Q: The target is ribosome-binding factor A from an unclassified Candidatus Omnitrophota bacterium: MSRLERVAQQLKREISKILLSEVQDPRIGFLTVTNVKVSPDLRVAKVYYTILGDEKLRESTQEGLESATRYIRRLVAHRMKIKFIPEIRFYFDSELTRRLKVDKILDELRDETMEFDKEEDSSEQ

The starting nanobody, numbered sequentially, is: QVQLQESGGGLVQPGGSLRLSCAASGSTSGINVMGWYRQAPGKQRELVAAIRGGVNTYYADSVKGRFTISRDNAKNTVYLQMNSLKPEDTAVYYCTARDVDRDRMYWGQGTQVTVSS

Co-folded model of the target and the binder:
Amino acid sequence: MSRLERVAQQLKREISKILLSEVQDPRIGFLTVTNVKVSPDLRVAKVYYTILGDEKLRESTQEGLESATRYIRRLVAHRMKIKFIPEIRFYFDSELTRRLKVDKILDELRDETMEFDKEEDSSEQ
Amino acid sequence: QVQLQESGGGLVQPGGSLRLSCAASGSTSGINVMGWYRQAPGKQRELVAAIRGGVNTYYADSVKGRFTISRDNAKNTVYLQMNSLKPEDTAVYYCTARDVDRDRMYWGQGTQVTVSS
Repeated sequence: MSRLERVAQQLKREISKILLSEVQDPRIGFLTVTNVKVSPDLRVAKVYYTILGDEKLRESTQEGLESATRYIRRLVAHRMKIKFIPEIRFYFDSELTRRLKVDKILDELRDETMEFDKEEDSSEQ
Repeated sequence: QVQLQESGGGLVQPGGSLRLSCAASGSTSGINVMGWYRQAPGKQRELVAAIRGGVNTYYADSVKGRFTISRDNAKNTVYLQMNSLKPEDTAVYYCTARDVDRDRMYWGQGTQVTVSS
């Protein structure tokens, strides 16, 4: 596992824990971090997430995440042993959203699980 | 495992009130956020209200001022008081809960709310 992959996996775990346990906004309690991508120089972490709901919820959740970014970065800094904590940027995972729509069509046919696991479809019944 | 049981749905006239309840049972110690989604026929599932830690609340703009979410932590039960109901509130209402220890969301089976003359 590469250094970038190890840092990205550690960031995914720590950011997910912080979002679920430390951020007071209840909307953020229902989101799922799907992926973290770290730039080669370790200066930027792109955090991808999903939340079930309409476009208004997605837009307001994005605003809440942006408002909480400084706080989240501070908590990550306390939990990790890297010298420089990346700038954290949140993105709604539009690719996963497209795959979930395809899964609804396939679920009508009762055939397959997509390679990107669907947080709402498969894991929590 | 966690099971969610909704109750309190039904048929009501416009302007009326209903109170939904959702009791969580099973391994509930990791549940920190509970809430209500709704889905009308042909529409996307919409987050209506959510509560974290018994105090921090969220409401969709369409229900602010009319709906109140509350939680009895001792009973692991969440309530949705729905006042001044409108035909547009007609939907199946789903209770949901997030378990931080298992990073899972749980769903109830849903309860029908119908607002009609």

A: All structures and effects described here are predicted rather than measured, and real binding may differ.

Q: What happens with A50F in CDR2 and R104K in CDR3?

A: Predicted affinity falls sharply, and the mutant has no reliable pose. The binder's Ala50 sits against target Phe30, while Arg104 has no stable contact. A phenyl ring may crowd that spot, though the mutations aren't tested separately.

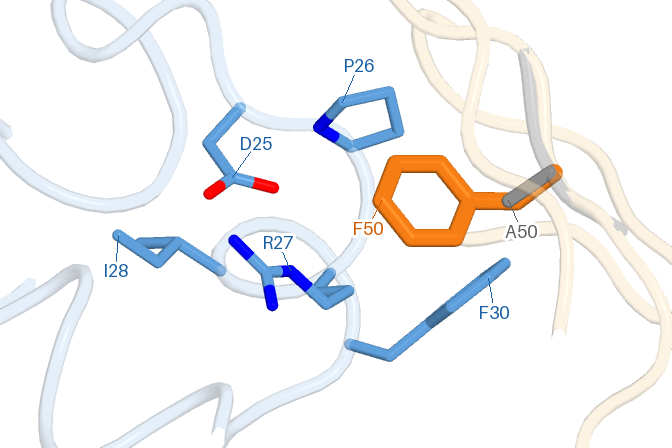
A50F is overlaid on the parent's pose near target Pro26 and Phe30, with the old side chain gray, the new one orange and target residues blue. Here and below, any dashes link polar atoms that lie close in one sampled model; a bond that most other predictions lack is treated as absent in the text.

Q: What about R98H and V100I, both in CDR3?

A: Computed binding goes down. Arg98 hydrogen-bonds to the target's Thr32 and the backbone from Gly29 to Leu31; the shorter histidine retains only the Gly29 bond and leaves Phe30. Ile100 adds target Ser21 to valine's Leu20 contact, apparently too little compensation here.

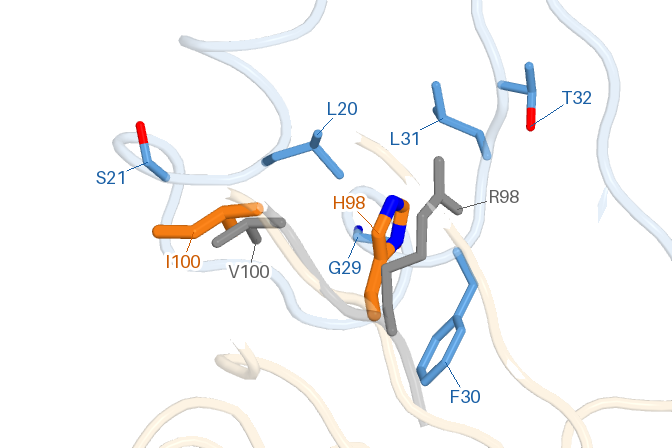
R98H and V100I are shown with target Leu20, Ser21 and Gly29 through Thr32.

Q: And V33L in CDR1 with R52K in CDR2?

A: Predicted affinity rises, so this becomes the parent sequence. Leu33 keeps valine's contacts with target Pro26 and Phe30 and also reaches Gly29. Lys52 preserves arginine's hydrogen bonds to the target backbone at Leu20 and Val23, though not Leu19. Framework Tyr37 now meets Phe30 too, so fuller hydrophobic packing may explain the gain.

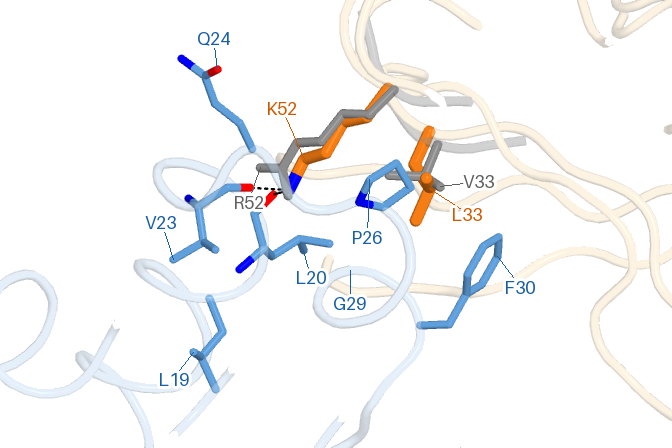
V33L and R52K appear beside target Leu20, Val23, Pro26 and Phe30.

Q: How do T57L and Y58V in CDR2 fare with D99E in CDR3?

A: They make computed binding go down. Tyr58 spans target Pro26, Arg27 and Leu57, but the smaller valine misses Leu57. The new side chains at 57 and 99 only graze the target, and the binder's Val100 and Asp103 lose target Leu20.

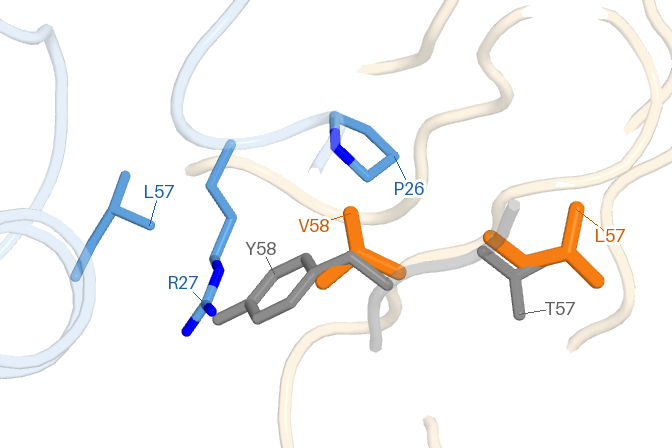
Y58V and T57L are drawn with target Pro26, Arg27 and Leu57.

Q: What comes of K52I, Y58W and R98H?

A: Predicted affinity falls steeply, with no dependable pose. Isoleucine cannot donate Lys52's hydrogen bonds to the target backbone, tryptophan may fit poorly in Tyr58's place, and histidine lacks Arg98's reach. Their individual shares are unknown.

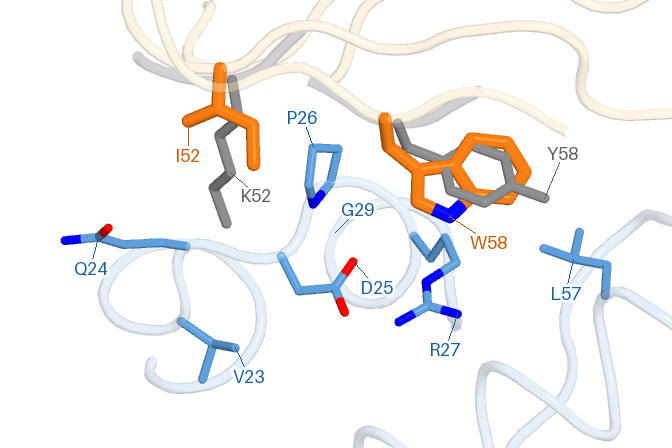
K52I and Y58W are laid onto the parent's pose near target Val23, Pro26 and Arg27.

Q: Suppose the mutant carries G35P, K52S, Y58M and D99Y?

A: Computed binding goes far down, and no convincing complex forms. Serine is probably too short for Lys52's bonds, and methionine lacks Tyr58's flat ring. Proline could distort the strand where CDR1's Gly35 brushes target Phe30. Asp99 has no lasting contact to lose.

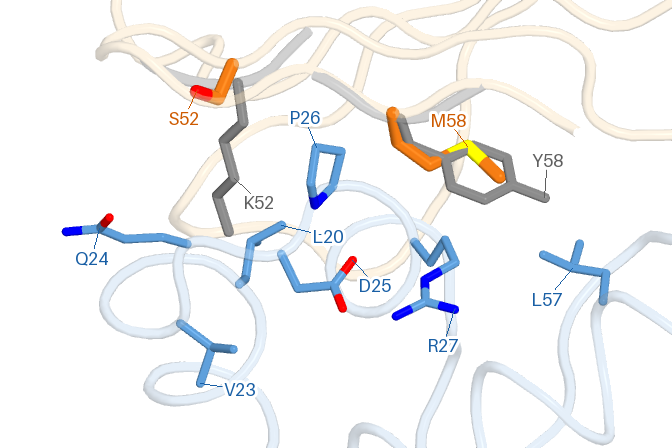
K52S and Y58M are superimposed on the parent's pose by target Leu20, Val23 and Pro26.

Q: What do A50H and N56S in CDR2 do with M105D in CDR3?

A: Computed binding goes up, and the parent sequence takes all three. His50 still contacts target Phe30 and adds a hydrogen bond to the Pro26 backbone, which neither alanine's nor phenylalanine's side chain can offer. Ser56 trades asparagine's packing on target Gln24 and Pro26 for a bond to the Gln24 backbone. These bonds to the exposed loop plausibly outweigh Asp105 giving up most of methionine's contact with Phe30.

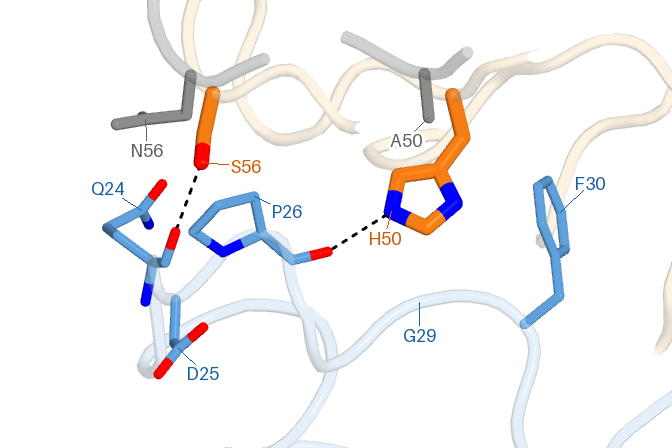
A50H and N56S are shown against target Gln24, Pro26 and Phe30.

Q: And T57K, R98H, V100Y and D105N together?

A: Predicted affinity rises, making this the parent sequence. Where Val100 touches only target Leu20, tyrosine lies along the helix across Lys17, Leu20 and Ser21. His98 loses arginine's bonds to target Leu31 and Thr32 but stays against Leu20 and Phe30. Lys57 and Asn105 make only glancing contact. Tyr100's broader coverage is a likely contributor, and since R98H also appears in poorer mutants, its effect may depend on its neighbors.

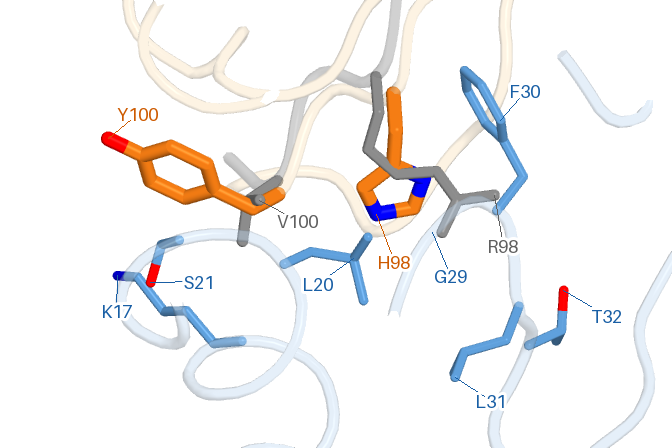
R98H and V100Y appear with target Lys17, Leu20, Ser21 and Phe30.

Q: What is the effect of L33P, Y58P, A97L and N105S?

A: There is a large fall in predicted affinity, and the pose is uncertain. Leu33 covers target Gly29 and Phe30, and Tyr58 now reaches target Ser60 as well. Prolines would shrink both contacts and may strain the binder's backbone. CDR3's Ala97 and Asn105 hardly meet the target.

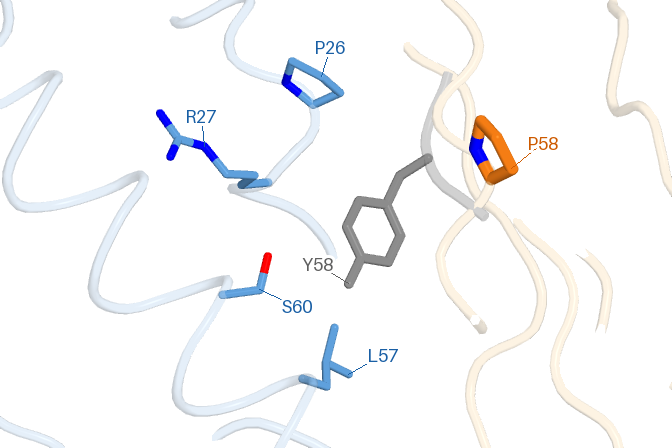
Y58P is overlaid on the parent's pose beside target Pro26, Arg27, Leu57 and Ser60.

Q: How about L33S with Y100P, R104F and Y106I in CDR3?

A: Computed binding goes down markedly. Ser33 keeps target Phe30 but loses Gly29. Pro100 abandons the helix that tyrosine covers, and the binder's Asp101 loses its salt bridge to target Lys17. Phe104 and Ile106 let go of target Gln125, so much of CDR3 disengages.

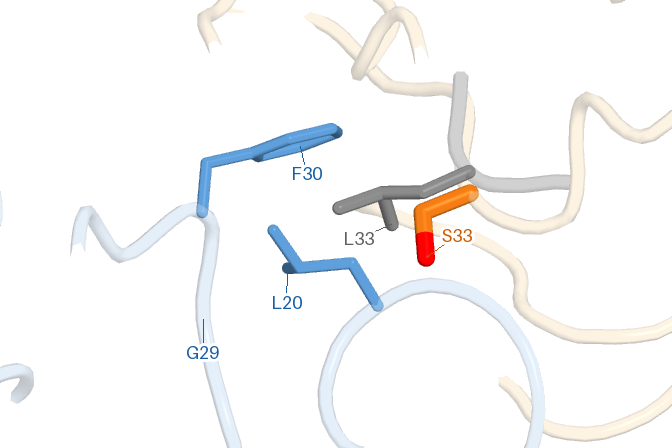
L33S is drawn with target Leu20, Gly29 and Phe30.

Q: What follows from L33G, Y58R and T96V?

A: Predicted affinity falls a long way, leaving no trustworthy pose. Glycine removes Leu33's packing, and arginine puts a positive charge where Tyr58 rests on target Arg27. Valine resembles CDR3's Thr96, which touches target Phe30, so the other mutations seem likelier causes.

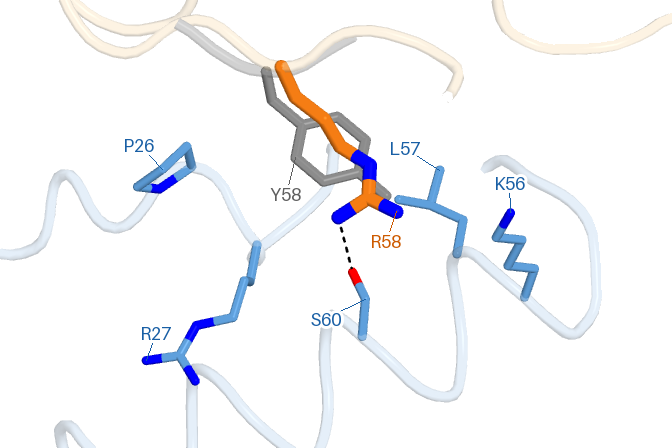
Y58R is shown near target Pro26, Arg27, Lys56 and Leu57.

Q: And S56Y with Y106F?

A: Computed binding is essentially unchanged, and the parent sequence stays. Tyr56 replaces serine's hydrogen bond to target Gln24 with packing on Gln24 and Pro26, apparently an even trade. Phe106 loses only a faint contact with target Gln125.

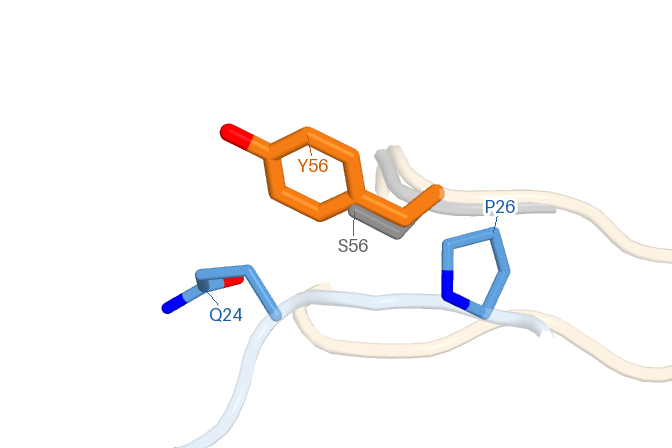
S56Y appears beside target Gln24 and Pro26.

Q: What happens with L33R, S56A, Y58H and Y100I?

A: Predicted affinity falls heavily, and the nanobody finds no clear placement. Arginine brings charge to Leu33's nonpolar spot on target Phe30, and alanine removes Ser56's hydroxyl. Histidine and isoleucine probably cover less than the tyrosines they replace.

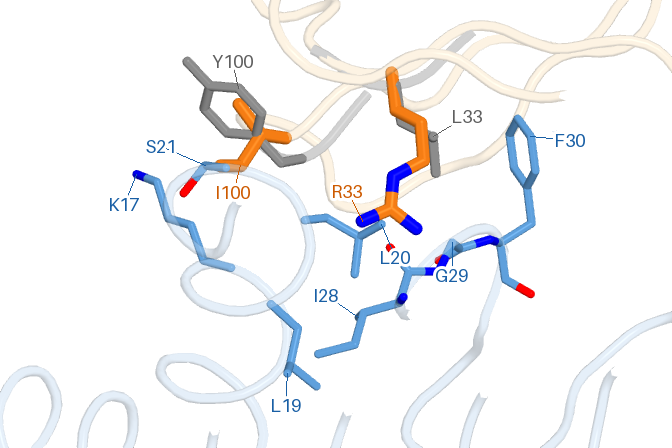
L33R and Y100I are laid onto the parent's pose near target Lys17, Leu20 and Phe30.

Q: What about N32H in CDR1 with T96M, Y100M and N105M?

A: Computed binding goes down substantially, and the pose moves. His32 loses asparagine's hydrogen bond to the target's Leu20 backbone. Met100 holds target Leu20 and Ser21 but not Lys17, whose salt bridge with binder Asp101 disappears. Met105 gains target Phe30, but binder positions 37, 50 and 96 all lose it.

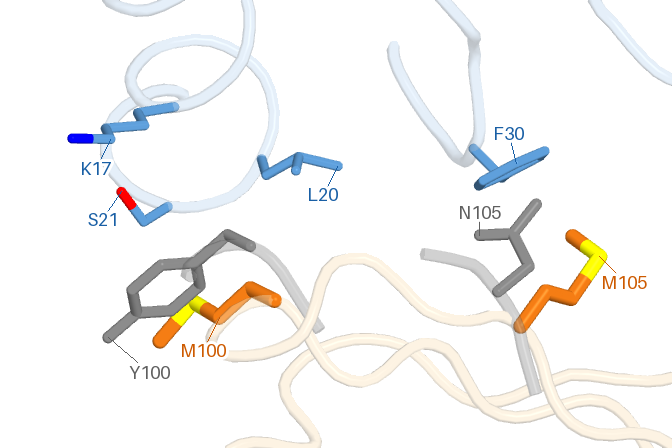
Y100M and N105M are drawn with target Lys17, Leu20, Ser21 and Phe30.

Q: How does a mutant with G35T, K52S, K57W and Y100Q do?

A: Its predicted affinity falls greatly, with no settled pose. In this parent, Lys52 bonds to the target backbone at Leu19, Val23 and Ile28, which serine is unlikely to bridge. Glutamine lacks Tyr100's ring, while threonine and tryptophan add bulk where Gly35 and Lys57 scarcely touch the target.

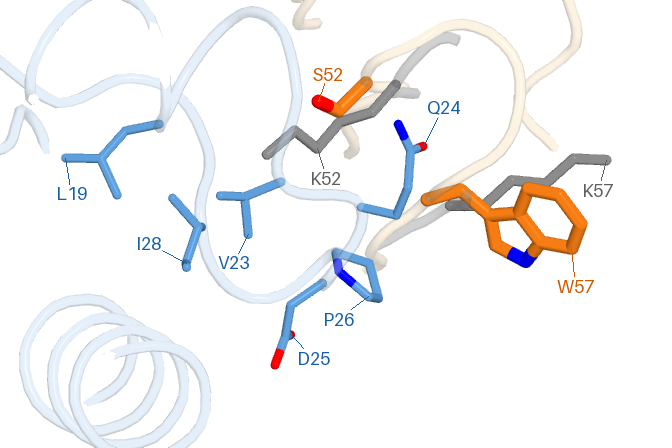
K52S and K57W are superimposed on the parent's pose by target Leu19, Val23, Pro26 and Ile28.

Q: And L33G with H98R?

A: Computed binding goes sharply down as the pose shifts. Arg98 keeps histidine's packing and regains a bond to the target's Leu31 backbone, but Gly33 only skims target Phe30, and binder Tyr37 loses it. Since arginine serves in earlier parents, the missing leucine is the likelier cause.

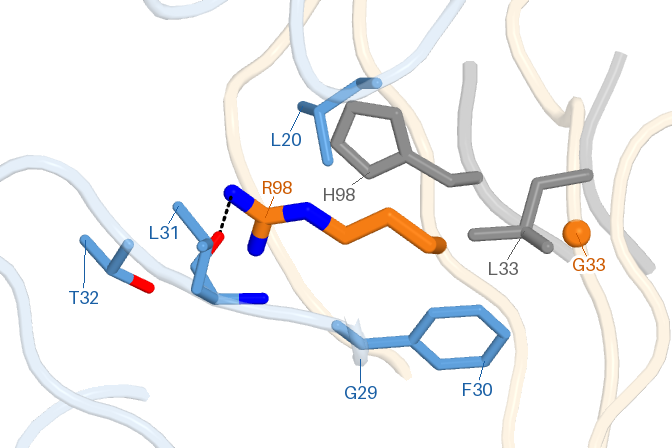
H98R and L33G are shown with target Leu20, Gly29, Phe30 and Leu31.

Q: What do M34Y, G35R, Y58K and R104E do?

A: Predicted affinity falls drastically, and no pose is credible. CDR1's Met34 and Gly35 lie at the fringe of target Phe30, where larger side chains may not fit. Lysine swaps Tyr58's ring for a positive charge near target Arg27, and glutamate reverses the charge of Arg104, which contacts target Gln125.

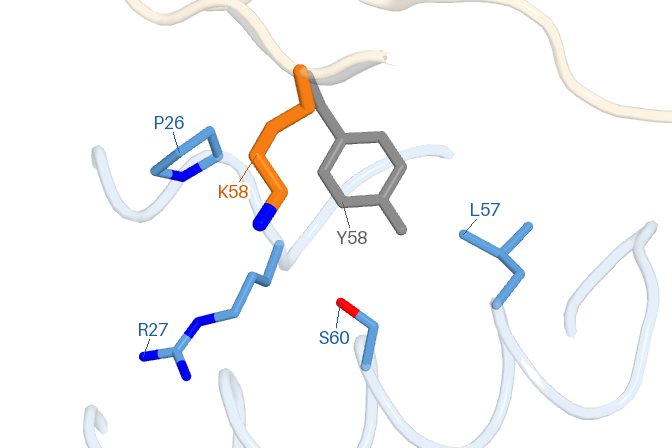
Y58K is overlaid on the parent's pose near target Pro26, Arg27, Leu57 and Ser60.

Q: Which design comes out best?

A: The one carrying V33L, A50H, R52K, N56S, T57K, R98H, V100Y and D105N. Its computed binding is far above the start's, and its interface is modelled with confidence: QVQLQESGGGLVQPGGSLRLSCAASGSTSGINLMGWYRQAPGKQRELVAHIKGGVSKYYADSVKGRFTISRDNAKNTVYLQMNSLKPEDTAVYYCTAHDYDRDRNYWGQGTQVTVSS

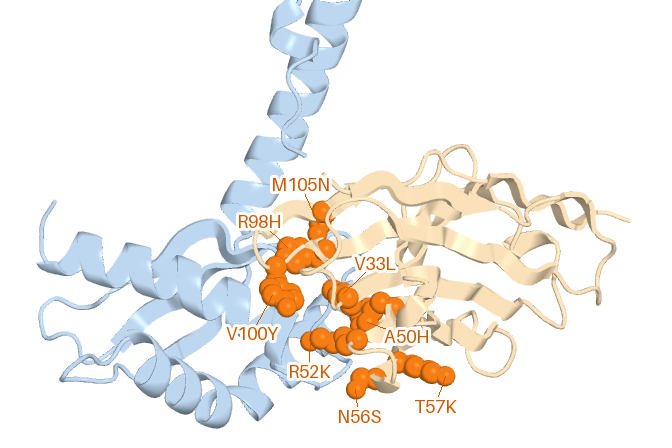
The final complex shows the target in pale blue, the binder in pale orange and the changed side chains as orange spheres.

Q: What does this target want from a binder?

A: The predictions favor enclosing target Phe30 with the binder's Leu33, Tyr37, His50, Thr96 and His98. They favor hydrogen-bond donors facing the target's exposed backbone: Asn32 for Leu20, His50 for Pro26, and a long, positive side chain at 52. Position 56 accepts serine or tyrosine.

Broad aromatic side chains suit the flanks, with Tyr58 across target Pro26, Arg27 and Leu57, and Tyr100 on the helix around Leu20. Binder Asp101 and Asp61 pair with target Lys17 and Lys56, while framework Tyr37 and Trp107 cover target Leu52.

The predictions discourage replacing Tyr58, shrinking or charging Leu33, shortening Lys52, enlarging Gly35 and putting proline at contact positions. Every mutant combines several mutations, so these preferences are inferred from patterns rather than isolated effects.